The target is UPF0382 membrane protein C1782.12c, a eukaryotic protein from a family whose function is uncharacterized; the sequence shown may be one domain of it. The binder is a nanobody, a single antibody domain that reaches its target mainly through three loops, CDR1, CDR2 and CDR3. Residues are counted sequentially along each chain, not by an antibody numbering scheme.

No laboratory binding data stand behind this text: the structures and every effect described are computed.

Target sequence: MTIWNVAALTGLLSVGLGAYGSHGLQKRVQDPHLLKSWSTACTYLMFHSLATMAVSLHPVYGKSRWTGPLLITGSCLFSGTIYGLCLLPKGHSLRRILGPLTPIGGLVMLTGWATMLV

Starting nanobody sequence: QVQLVESGGGSVQAGGSLRLSCAASGRTDSLGYMAWFRQAPGKERENVAVIYLSDGDTYYAESVKGRFTISRDNAKNTVYLQMNSLKPEDTAVYYCAAVKDTGFFDYGRDDIDYWGQGTQVTVSS

Here is the predicted structure of the unmutated complex.
């Protein structure tokens, strides 16, 4: 599966999960902070989907072993853990694992962007 | 190291209004957001409104959207909840809550760092 197809998949997921966030999620999750967090996760996933597509077409960074994979992996980890945190019951033991993984995803995304400044 | 004190609770007829206040003291510069929770008899505590202290953005539970407004007074470190068009189902103990700014840890976070003592709101039909 090419990096382009992976980015297309994450874009598709961000649209679908965004629609769920606007219509279905509110029946399950009433906490406005969690609903906002879900929206943020969709935004980051979509922007990094587009960023990865742009990178895949770049004459230099499209050949990089690091730039595209870091952007897509970081955004999937960041947004994916937020989706999990929003859906898990209050006090669930997995929150202790997902919570710290969110900032790790953020740092991986930052690293991906940084590879294009050198 | 942050203390939260609620005030303004009481009894009101359905359709009436109340304004709750939450005075924050201590290391309030460390806070990322403040919120109002409520707990009706026999129900779980629920978050009804949140205000993010960095940009002032506000978000509401669907059950109170359009009726409740969260706001703040930066000069006094006080957060308000203006409750209009009150219904008997709004009867609950209302709690002020605050969460430290933890950056990337803030997203999806469901734990609260500081709670107030709670103030009773009773809406009679």
């Amino acid at each position: 599966m090419t990096i382009w197809n992976v980015a297309a998949l994450t874009g598709l997921l961000s649209v679908g999960l965004g629609a769920y966030g606007s219509h279905g999620l509110q029946k399950r999750v009433q906490d406005p902070h969690l609903l906002k967090s879900w929206s943020t996760a969709c935004t980051y996933l979509m922007f990094h989907s587009l960023a990865t597509m742009a990178v895949s077409l770049h004459p230099v960074y499209g050949k990089s072993r690091w730039t595209g994979p870091l952007l897509i992996t970081g955004s999937c980890l960041f947004s994916g853990t937020i989706y999990g945190l929003c859906l898990l019951p209050k006090g669930h033991s997995l929150r202790r694992i997902l919570g710290p993984l969110t900032p790790i995803g953020g740092l991986v995304m930052l690293t991906g962007w940084a590879t294009m400044l050198v | 190291q942050v203390q939260l004190v609620e005030s303004g609770g009481g009894s009101v007829q359905a359709g009436g209004s109340l304004r709750l206040s939450c005075a924050a003291s201590g290391r309030t510069d460390s806070l990322g957001y403040m919120a109002w929770f409520r707990q009706a008899p026999g129900k779980e505590r629920e978050n009804v409104a949140v205000i993010y202290l960095s940009d002032g953005d506000t978000y509401y539970a669907e059950s109170v959207k359009g009726r409740f407004t969260i706001s703040r007074d930066n000069a006094k470190n006080t957060v308000y909840l203006q409750m209009n068009s009150l219904k008997p189902e709004d009867t609950a103990v209302y709690y002020c809550a605050a969460v430290k700014d933890t950056g990337f840890f803030d997203y999806g976070r469901d734990d609260i760092d500081y709670w107030g003592q709670g103030t009773q709101v009773t809406v009679s039909s």

The target's site is mostly helical. Its greasy part includes Leu34, Phe78, Ile82, Leu85 and Pro103, while His33, Ser37 and Thr40 add polar groups and Lys36, Lys90 and Arg95 add positive charge. In the starting model, the binder's Tyr33 (CDR1) packs against the target's His33, and Tyr52 (CDR2) packs against His33 and Lys36 and hydrogen-bonds to His33. Tyr59 (CDR2) rests on Lys36. In CDR3, Phe104 packs on Pro103 and Gly106, Phe105 on Pro103, and Tyr107 on Thr40, Phe78 and Ile82. The backbone of Asp106 hydrogen-bonds to His33, that of Gly108 to Ser37 and Arg95, and Asp110 forms a salt bridge with Arg95. Framework Asn47 and CDR2 Val50 touch the target near Pro32.

Each design below changes the parent sequence, meaning the best one so far.

## Design 1: F105L and Y107F

Q: Two neighboring CDR3 aromatics change together: Phe105 becomes the smaller Leu, and Tyr107 loses its hydroxyl to become Phe. How does the pair fare?

A: It comes out behind in the prediction, so the parent sequence stays. Leu105 still packs on the target's Pro103, and Phe107 keeps Thr40, Phe78 and Ile82 while adding Ser37. These contacts do not explain the loss, and the pair cannot show which substitution matters.

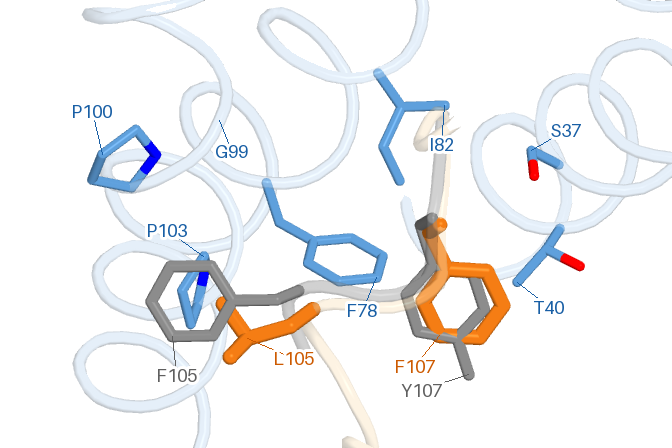
Close-up of F105L and Y107F, with the old side chains gray, the new ones orange and target residues including Thr40, Phe78, Ile82 and Pro103 blue. In every panel, a dashed line is a polar contact in that particular model; the discussion ignores those that don't recur across predictions.

## Design 2: D106T and G108Y

Q: Still in CDR3, Asp106 becomes the uncharged Thr, and Gly108, which has no side chain, becomes the bulky Tyr. Does the loop accept both?

A: This design is expected to be a far weaker binder, and the parent sequence is kept. The model no longer places the binder reliably, so the backbone hydrogen bonds from 106 to His33 and from 108 to Ser37 and Arg95 cannot be counted on. Tyr's bulk may be the problem, but the two substitutions are not separated here.

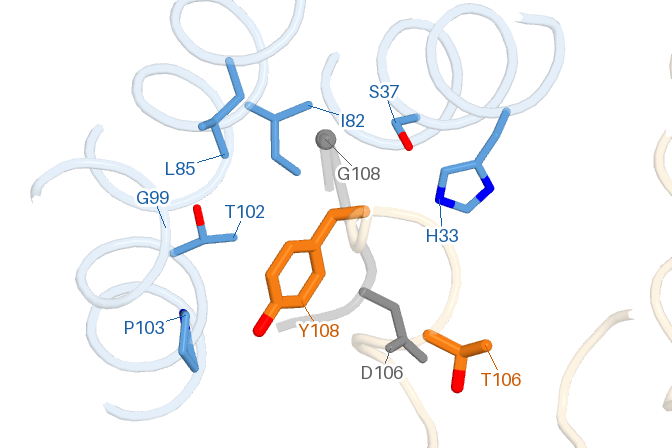
Close-up of D106T and G108Y, with target residues including His33, Ser37, Ile82 and Thr102.

## Design 3: L31I

Q: In CDR1, Leu31 becomes Ile, a side chain of the same size and greasiness but a different shape. Does it matter?

A: The prediction puts it level with the parent sequence, which is not replaced. Neither side chain has a steady contact with the target, which probably explains the indifference.

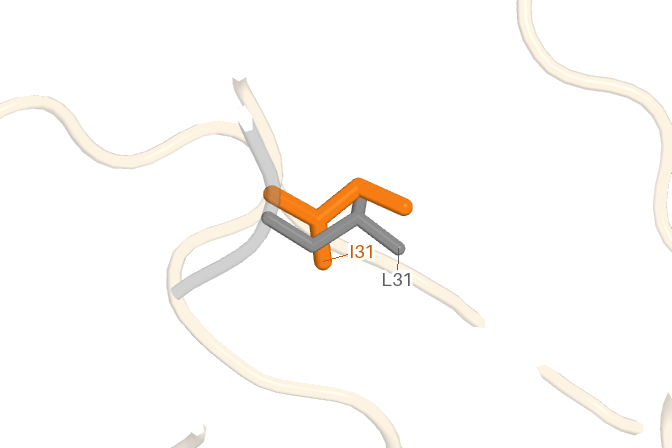
Close-up of L31I, with no target residue close enough to be drawn.

## Design 4: Y33L

Q: Tyr33 in CDR1 becomes Leu, which is greasy but neither aromatic nor able to hydrogen-bond. Can it stand in?

A: It falls far behind in the prediction, and the parent sequence stands. Tyr33 packs on the target's His33; with Leu, the model finds no dependable arrangement of the complex. Leu probably lacks the aromatic surface that suits His33.

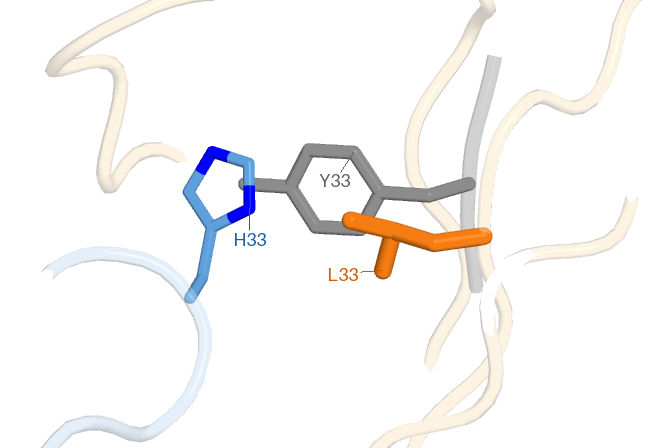
Close-up of Y33L beside the target's His33.

## Design 5: F104Q

Q: Phe104 in CDR3 becomes Gln, exchanging a greasy ring for a polar chain. What follows?

A: A much weaker binder is expected, so this substitution is dropped. Phe104 packs on the target's Pro103 and Gly106, and the Gln version has no trustworthy placement. A polar side chain is likely a poor match for this greasy patch.

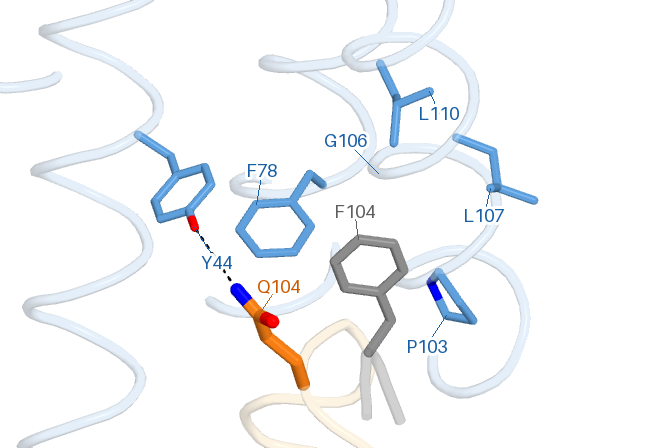
Close-up of F104Q, with target residues including Tyr44, Phe78, Pro103 and Gly106.

## Design 6: Y52N

Q: Tyr52 in CDR2 becomes Asn, which is still polar but much smaller and not aromatic. Is polarity enough?

A: The design comes out far behind, and the parent sequence is unchanged. Tyr52 both hydrogen-bonds to His33 and packs on His33 and Lys36 of the target. With Asn the predicted complex becomes unreliable, perhaps because so short a side chain cannot replace the packing.

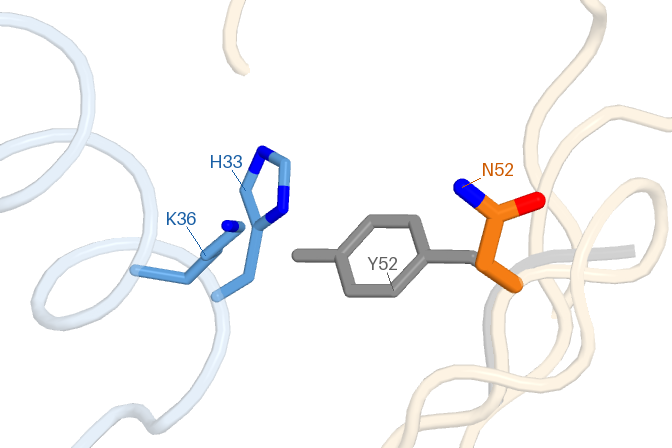
Close-up of Y52N, laid onto the earlier design's pose, with the target's His33 and Lys36.

## Design 7: F105K

Q: Phe105 in CDR3 becomes Lys, long and positively charged. Does this position need its ring?

A: It ranks about level with the parent sequence, which is retained. Lys105 still packs on the target's Pro103, and the binder's Tyr33 gains a hydrogen bond to His33. The aromatic ring therefore seems dispensable here.

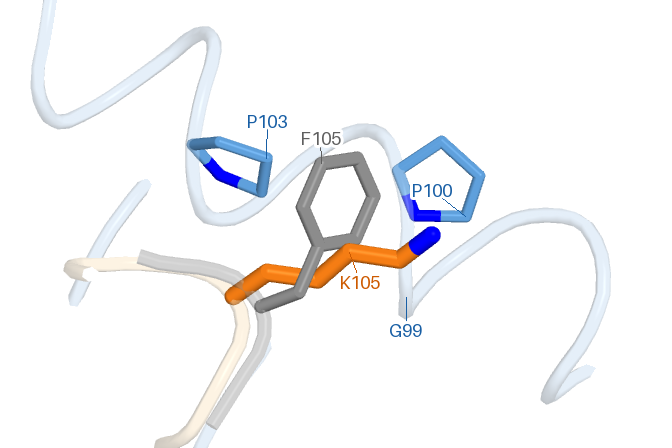
Close-up of F105K, with the target's Gly99, Pro100 and Pro103.

## Design 8: D106N

Q: Asp106 in CDR3 becomes Asn, nearly the same size but without the negative charge. What does removing the charge do?

A: This design comes out ahead and becomes the new parent sequence, so Asn106 is carried forward. The backbone hydrogen bond from 106 to the target's His33 remains, and Tyr33 gains one to the same residue. Since size hardly changes, losing the charge may be what helps.

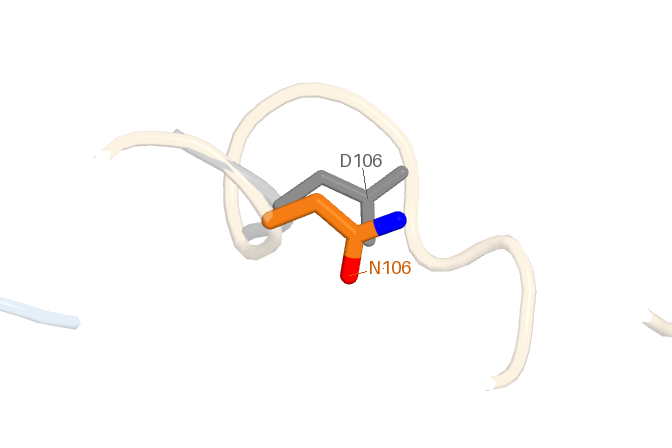
Close-up of D106N, with no target residue close enough to be drawn.

## Design 9: G108I and D110W

Q: Two CDR3 positions turn greasy and larger: Gly108 becomes Ile, and Asp110 becomes Trp. Does extra greasy surface pay off?

A: No: the pair falls far behind, and the parent sequence holds. Ile108 packs on the target's Phe78, Ile82 and Thr102, and Trp110 reaches His33, Leu34, Ser37, Ile82 and Leu85. Yet the binder shifts, losing the backbone bonds of 108, the 110 salt bridge with Arg95 and Phe104's packing on Phe78 and Pro103. The added bulk probably forces that trade, though the two effects cannot be separated.

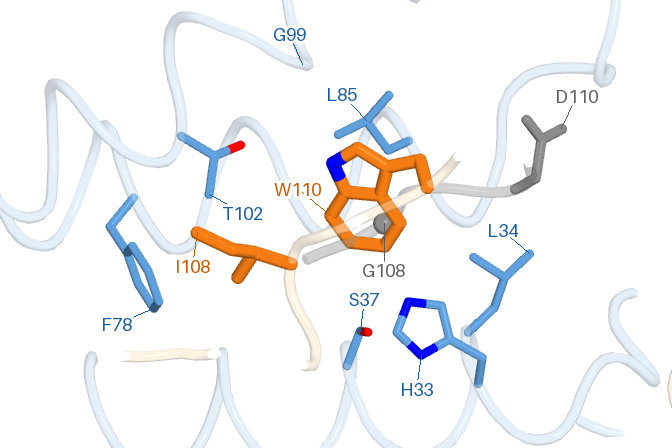
Close-up of G108I and D110W, with the old binder laid onto the new pose and target residues including His33, Leu34, Phe78 and Leu85.

## Design 10: G108Y

Q: Gly108 alone becomes Tyr, now beside Asn106. How does it do without a partner substitution?

A: It is expected to be a far weaker binder, and Gly108 stays. The parent's backbone hydrogen bonds to the target's Ser37 and Arg95 give way to a complex the model cannot place with confidence. Tyr's size is the likely obstacle.

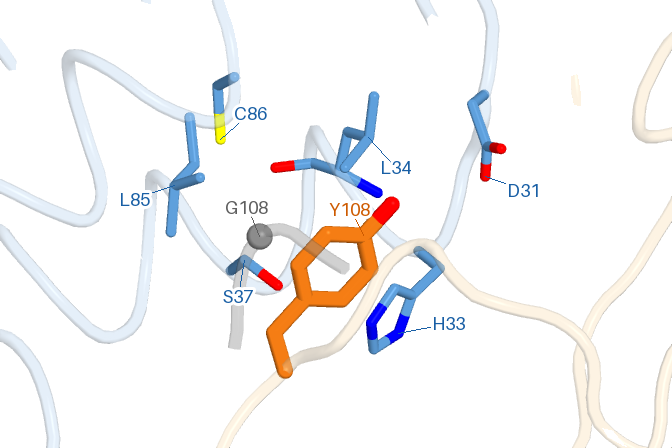
Close-up of G108Y, laid onto the earlier design's pose, with target residues including His33, Leu34, Ser37 and Leu85.

## Design 11: Y33S

Q: Tyr33 in CDR1 becomes Ser, keeping a hydroxyl but losing the ring. Is the hydroxyl sufficient?

A: The prediction places this design far behind, so Tyr33 remains in the parent sequence. Tyr33 packs on and hydrogen-bonds to the target's His33, whereas the Ser version yields no reliable complex. A small polar group apparently cannot replace the aromatic ring.

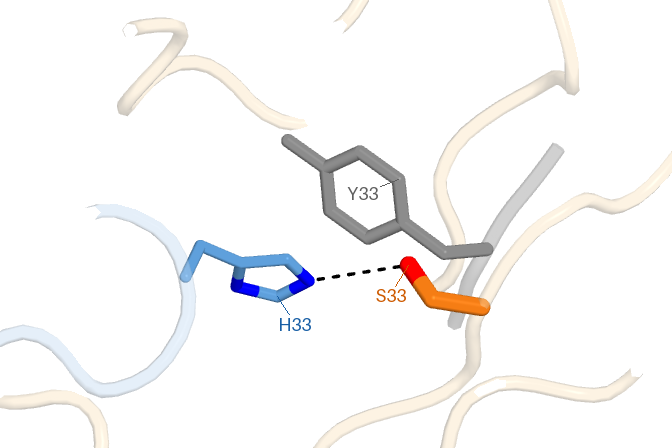
Close-up of Y33S beside the target's His33.

## Design 12: Y59V and D110I

Q: Tyr59 in CDR2 becomes the smaller, greasy Val, while Asp110 in CDR3 gives up its charge for greasy Ile. Is this a good exchange?

A: Together they come out ahead, and both enter the parent sequence. Val59 packs on the target's Pro32 and Lys36; Ile110 loses the salt bridge with Arg95 but packs on Leu34, Lys90 and Arg95. The binder's Asp57 also gains a salt bridge with Lys36, while Tyr33's hydrogen bond and Val50's packing disappear. Greasy contact may outweigh the lost charge pair, but neither substitution can claim the gain alone.

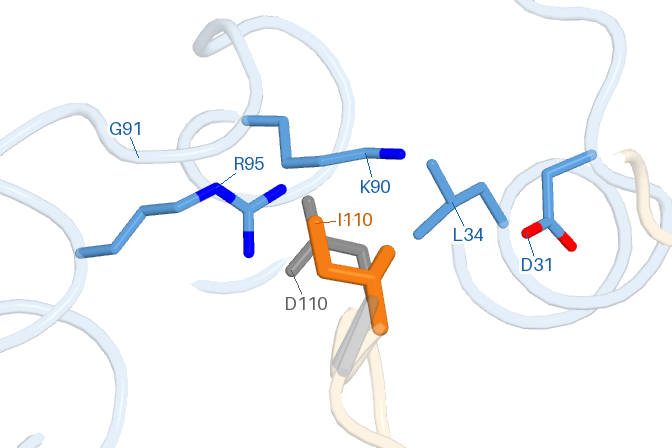
Close-up of D110I, with target residues including Leu34, Lys90 and Arg95.

## Design 13: G108Y

Q: The parent sequence now has Val59 and Ile110. Does Tyr at 108 fit in this new setting?

A: It still comes out behind, and Gly108 is kept. The binder shifts: Tyr108's backbone bonds to the target's His33 instead of Ser37 and Arg95, and Val59 loses Lys36. Ile110 gains Ser37 and Leu85, without making up the difference. Tyr is probably too large here.

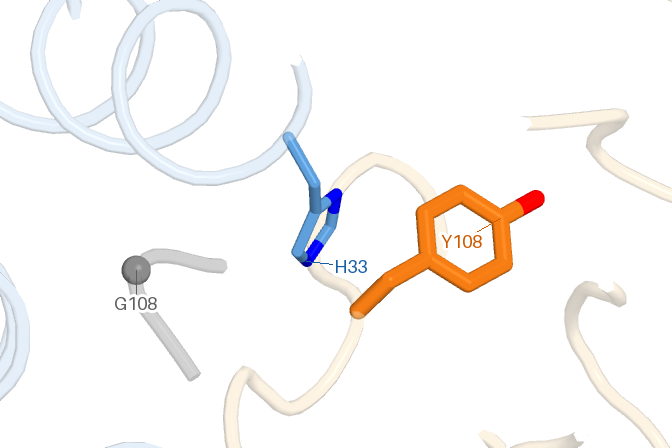
Close-up of G108Y, with the old binder laid onto the new pose and the target's His33.

## Design 14: N106Y

Q: Asn106 in CDR3 becomes Tyr, uncharged but far larger and aromatic. Does more surface help?

A: A weaker binder is expected, so Asn106 stays. Tyr106 keeps the backbone bond to the target's His33 and adds packing on it, but Tyr107 loses its contact with Ser37. The larger side chain may disturb its neighbor.

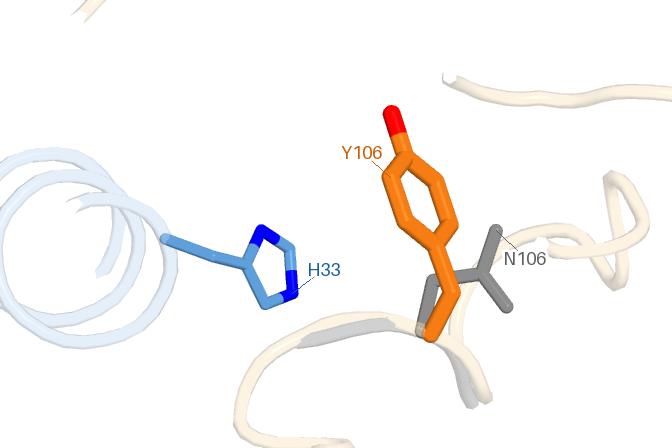
Close-up of N106Y beside the target's His33.

## Design 15: G108A

Q: Gly108 becomes Ala, the smallest side chain that can be added. Is a single methyl group tolerated?

A: Even this falls far behind in the prediction, leaving the parent sequence as it was. Ala108 packs on the target's Ile82 and Thr102, but the backbone bonds to Ser37 and Arg95 go, as do Phe104's contacts with Phe78 and Pro103. There seems to be little room for any side chain.

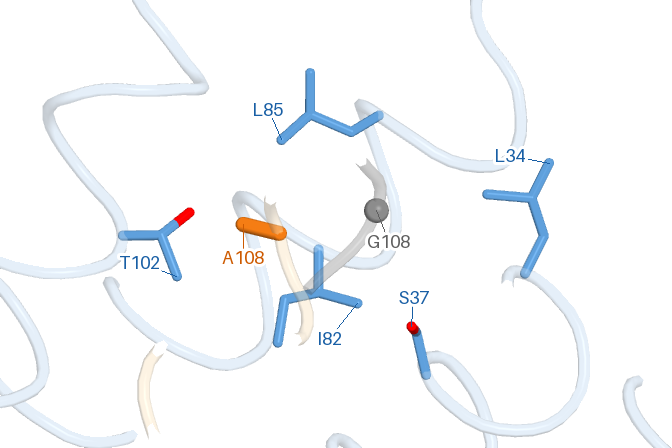
Close-up of G108A, with target residues including Ser37, Ile82, Leu85 and Thr102.

## Design 16: F105G

Q: Phe105 in CDR3 becomes Gly, removing the side chain entirely. What does the interface lose?

A: Less than one might fear: the design comes out ahead and becomes the parent sequence. Phe105 packs on the target's Gly99 and Pro100, while Gly105 makes only slight contact with Pro103. Tyr33 regains its hydrogen bond to His33. A bulky side chain seems unnecessary at 105, though the contacts do not fully explain the gain.

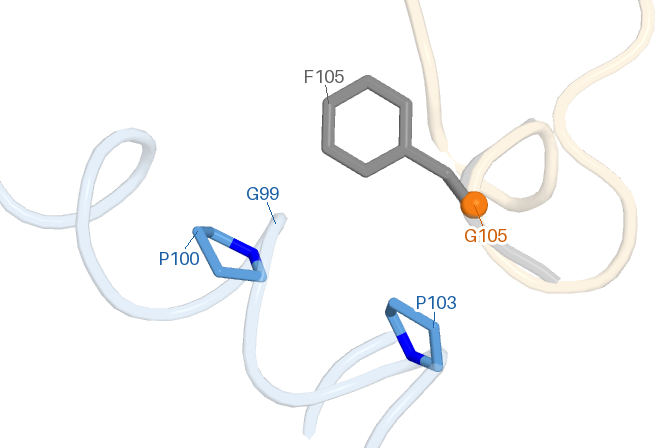
Close-up of F105G, with the target's Gly99, Pro100 and Pro103.

## Design 17: Y52N

Q: Asn returns at 52 in CDR2, this time in the improved parent sequence. Can the other contacts now cover for it?

A: Not fully; it is expected to be a weaker binder, and Tyr52 stays. Asn52 has no steady contact with the target, so the hydrogen bond to His33 and the packing on His33 and Lys36 are lost. Asn is probably too small to replace Tyr.

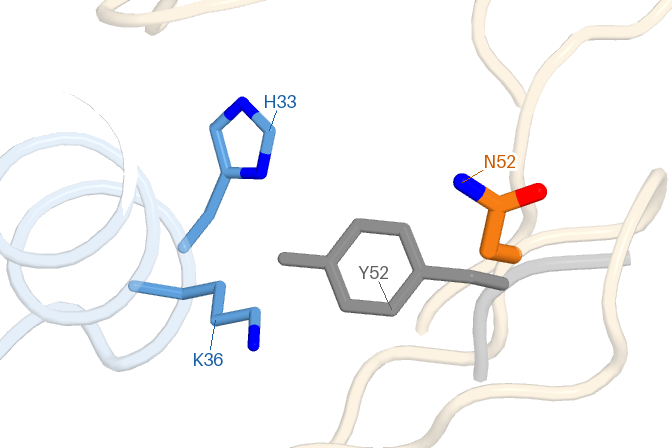
Close-up of Y52N, with the target's His33 and Lys36.

## Design 18: V59Y and I110E

Q: Val59 returns to Tyr, and Ile110 becomes the negatively charged Glu. Could an acid near Lys90 and Arg95 do well?

A: The pair comes out far behind, and the parent sequence stands. Val59's packing on the target's Pro32 and Lys36, and Ile110's on Leu34, Lys90 and Arg95, give way to a complex without a dependable placement. Glu's charge may sit badly beside Leu34, but V59Y could share the blame.

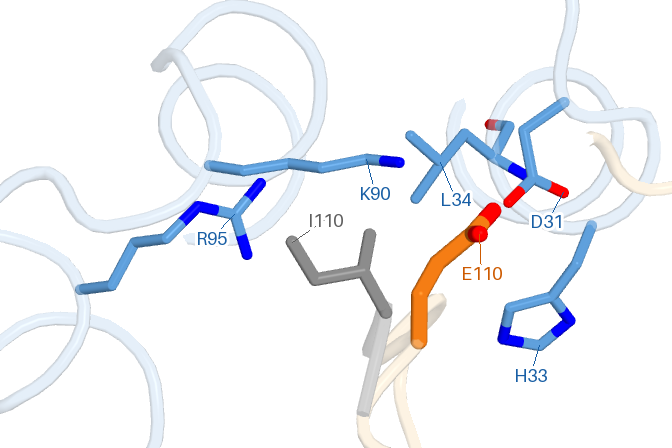
Close-up of I110E, laid onto the earlier design's pose, with target residues including Leu34, Lys90 and Arg95.

## The best design

The best design overall is the parent sequence left by F105G. It carries Y59V, F105G, D106N and D110I, and is expected to be a far stronger binder than the starting nanobody.

Final nanobody sequence: QVQLVESGGGSVQAGGSLRLSCAASGRTDSLGYMAWFRQAPGKERENVAVIYLSDGDTVYAESVKGRFTISRDNAKNTVYLQMNSLKPEDTAVYYCAAVKDTGFGNYGRIDIDYWGQGTQVTVSS

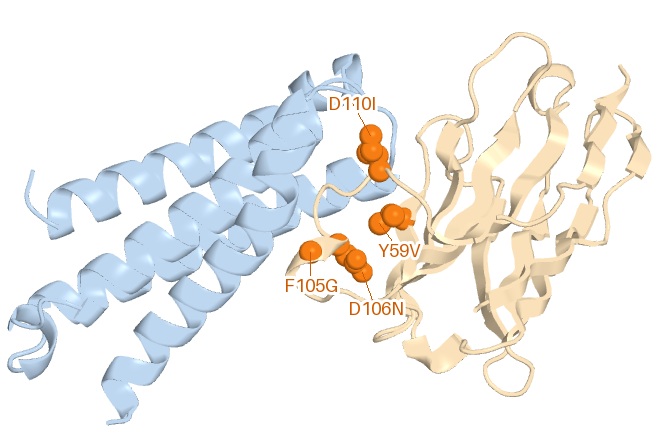
The whole final complex, with the target pale blue, the binder pale orange and the side chains that differ from the start shown as orange spheres.

## What this target wants from a binder

The predictions favor aromatic side chains at binder positions 33 and 52, against the target's His33, with Tyr52 also covering Lys36. Leu and Ser fail at 33, and Asn loses ground at 52 in both settings. Position 104 favors a greasy ring against Phe78, Pro103 and Gly106; polar Gln does badly. Tyr107 covers Thr40, Phe78 and Ile82, but its only substitution came with another, so its exact need is open.

Position 108 favors Gly. Ala and Tyr each fall behind on their own, so side chains there are best avoided, even when they add contacts. Position 106 favors small, uncharged Asn over Asp or the larger Tyr, while its backbone bonds to His33. Position 105 is forgiving: Lys matches Phe, and Gly does better.

Val59 and Ile110 work well as a pair against Pro32, Lys36, Leu34, Lys90 and Arg95. Their separate shares are unknown, but the results lean toward greasy contact at 110 rather than an acid aimed at Arg95. Trp there, tried alongside G108I, gives no support for going larger.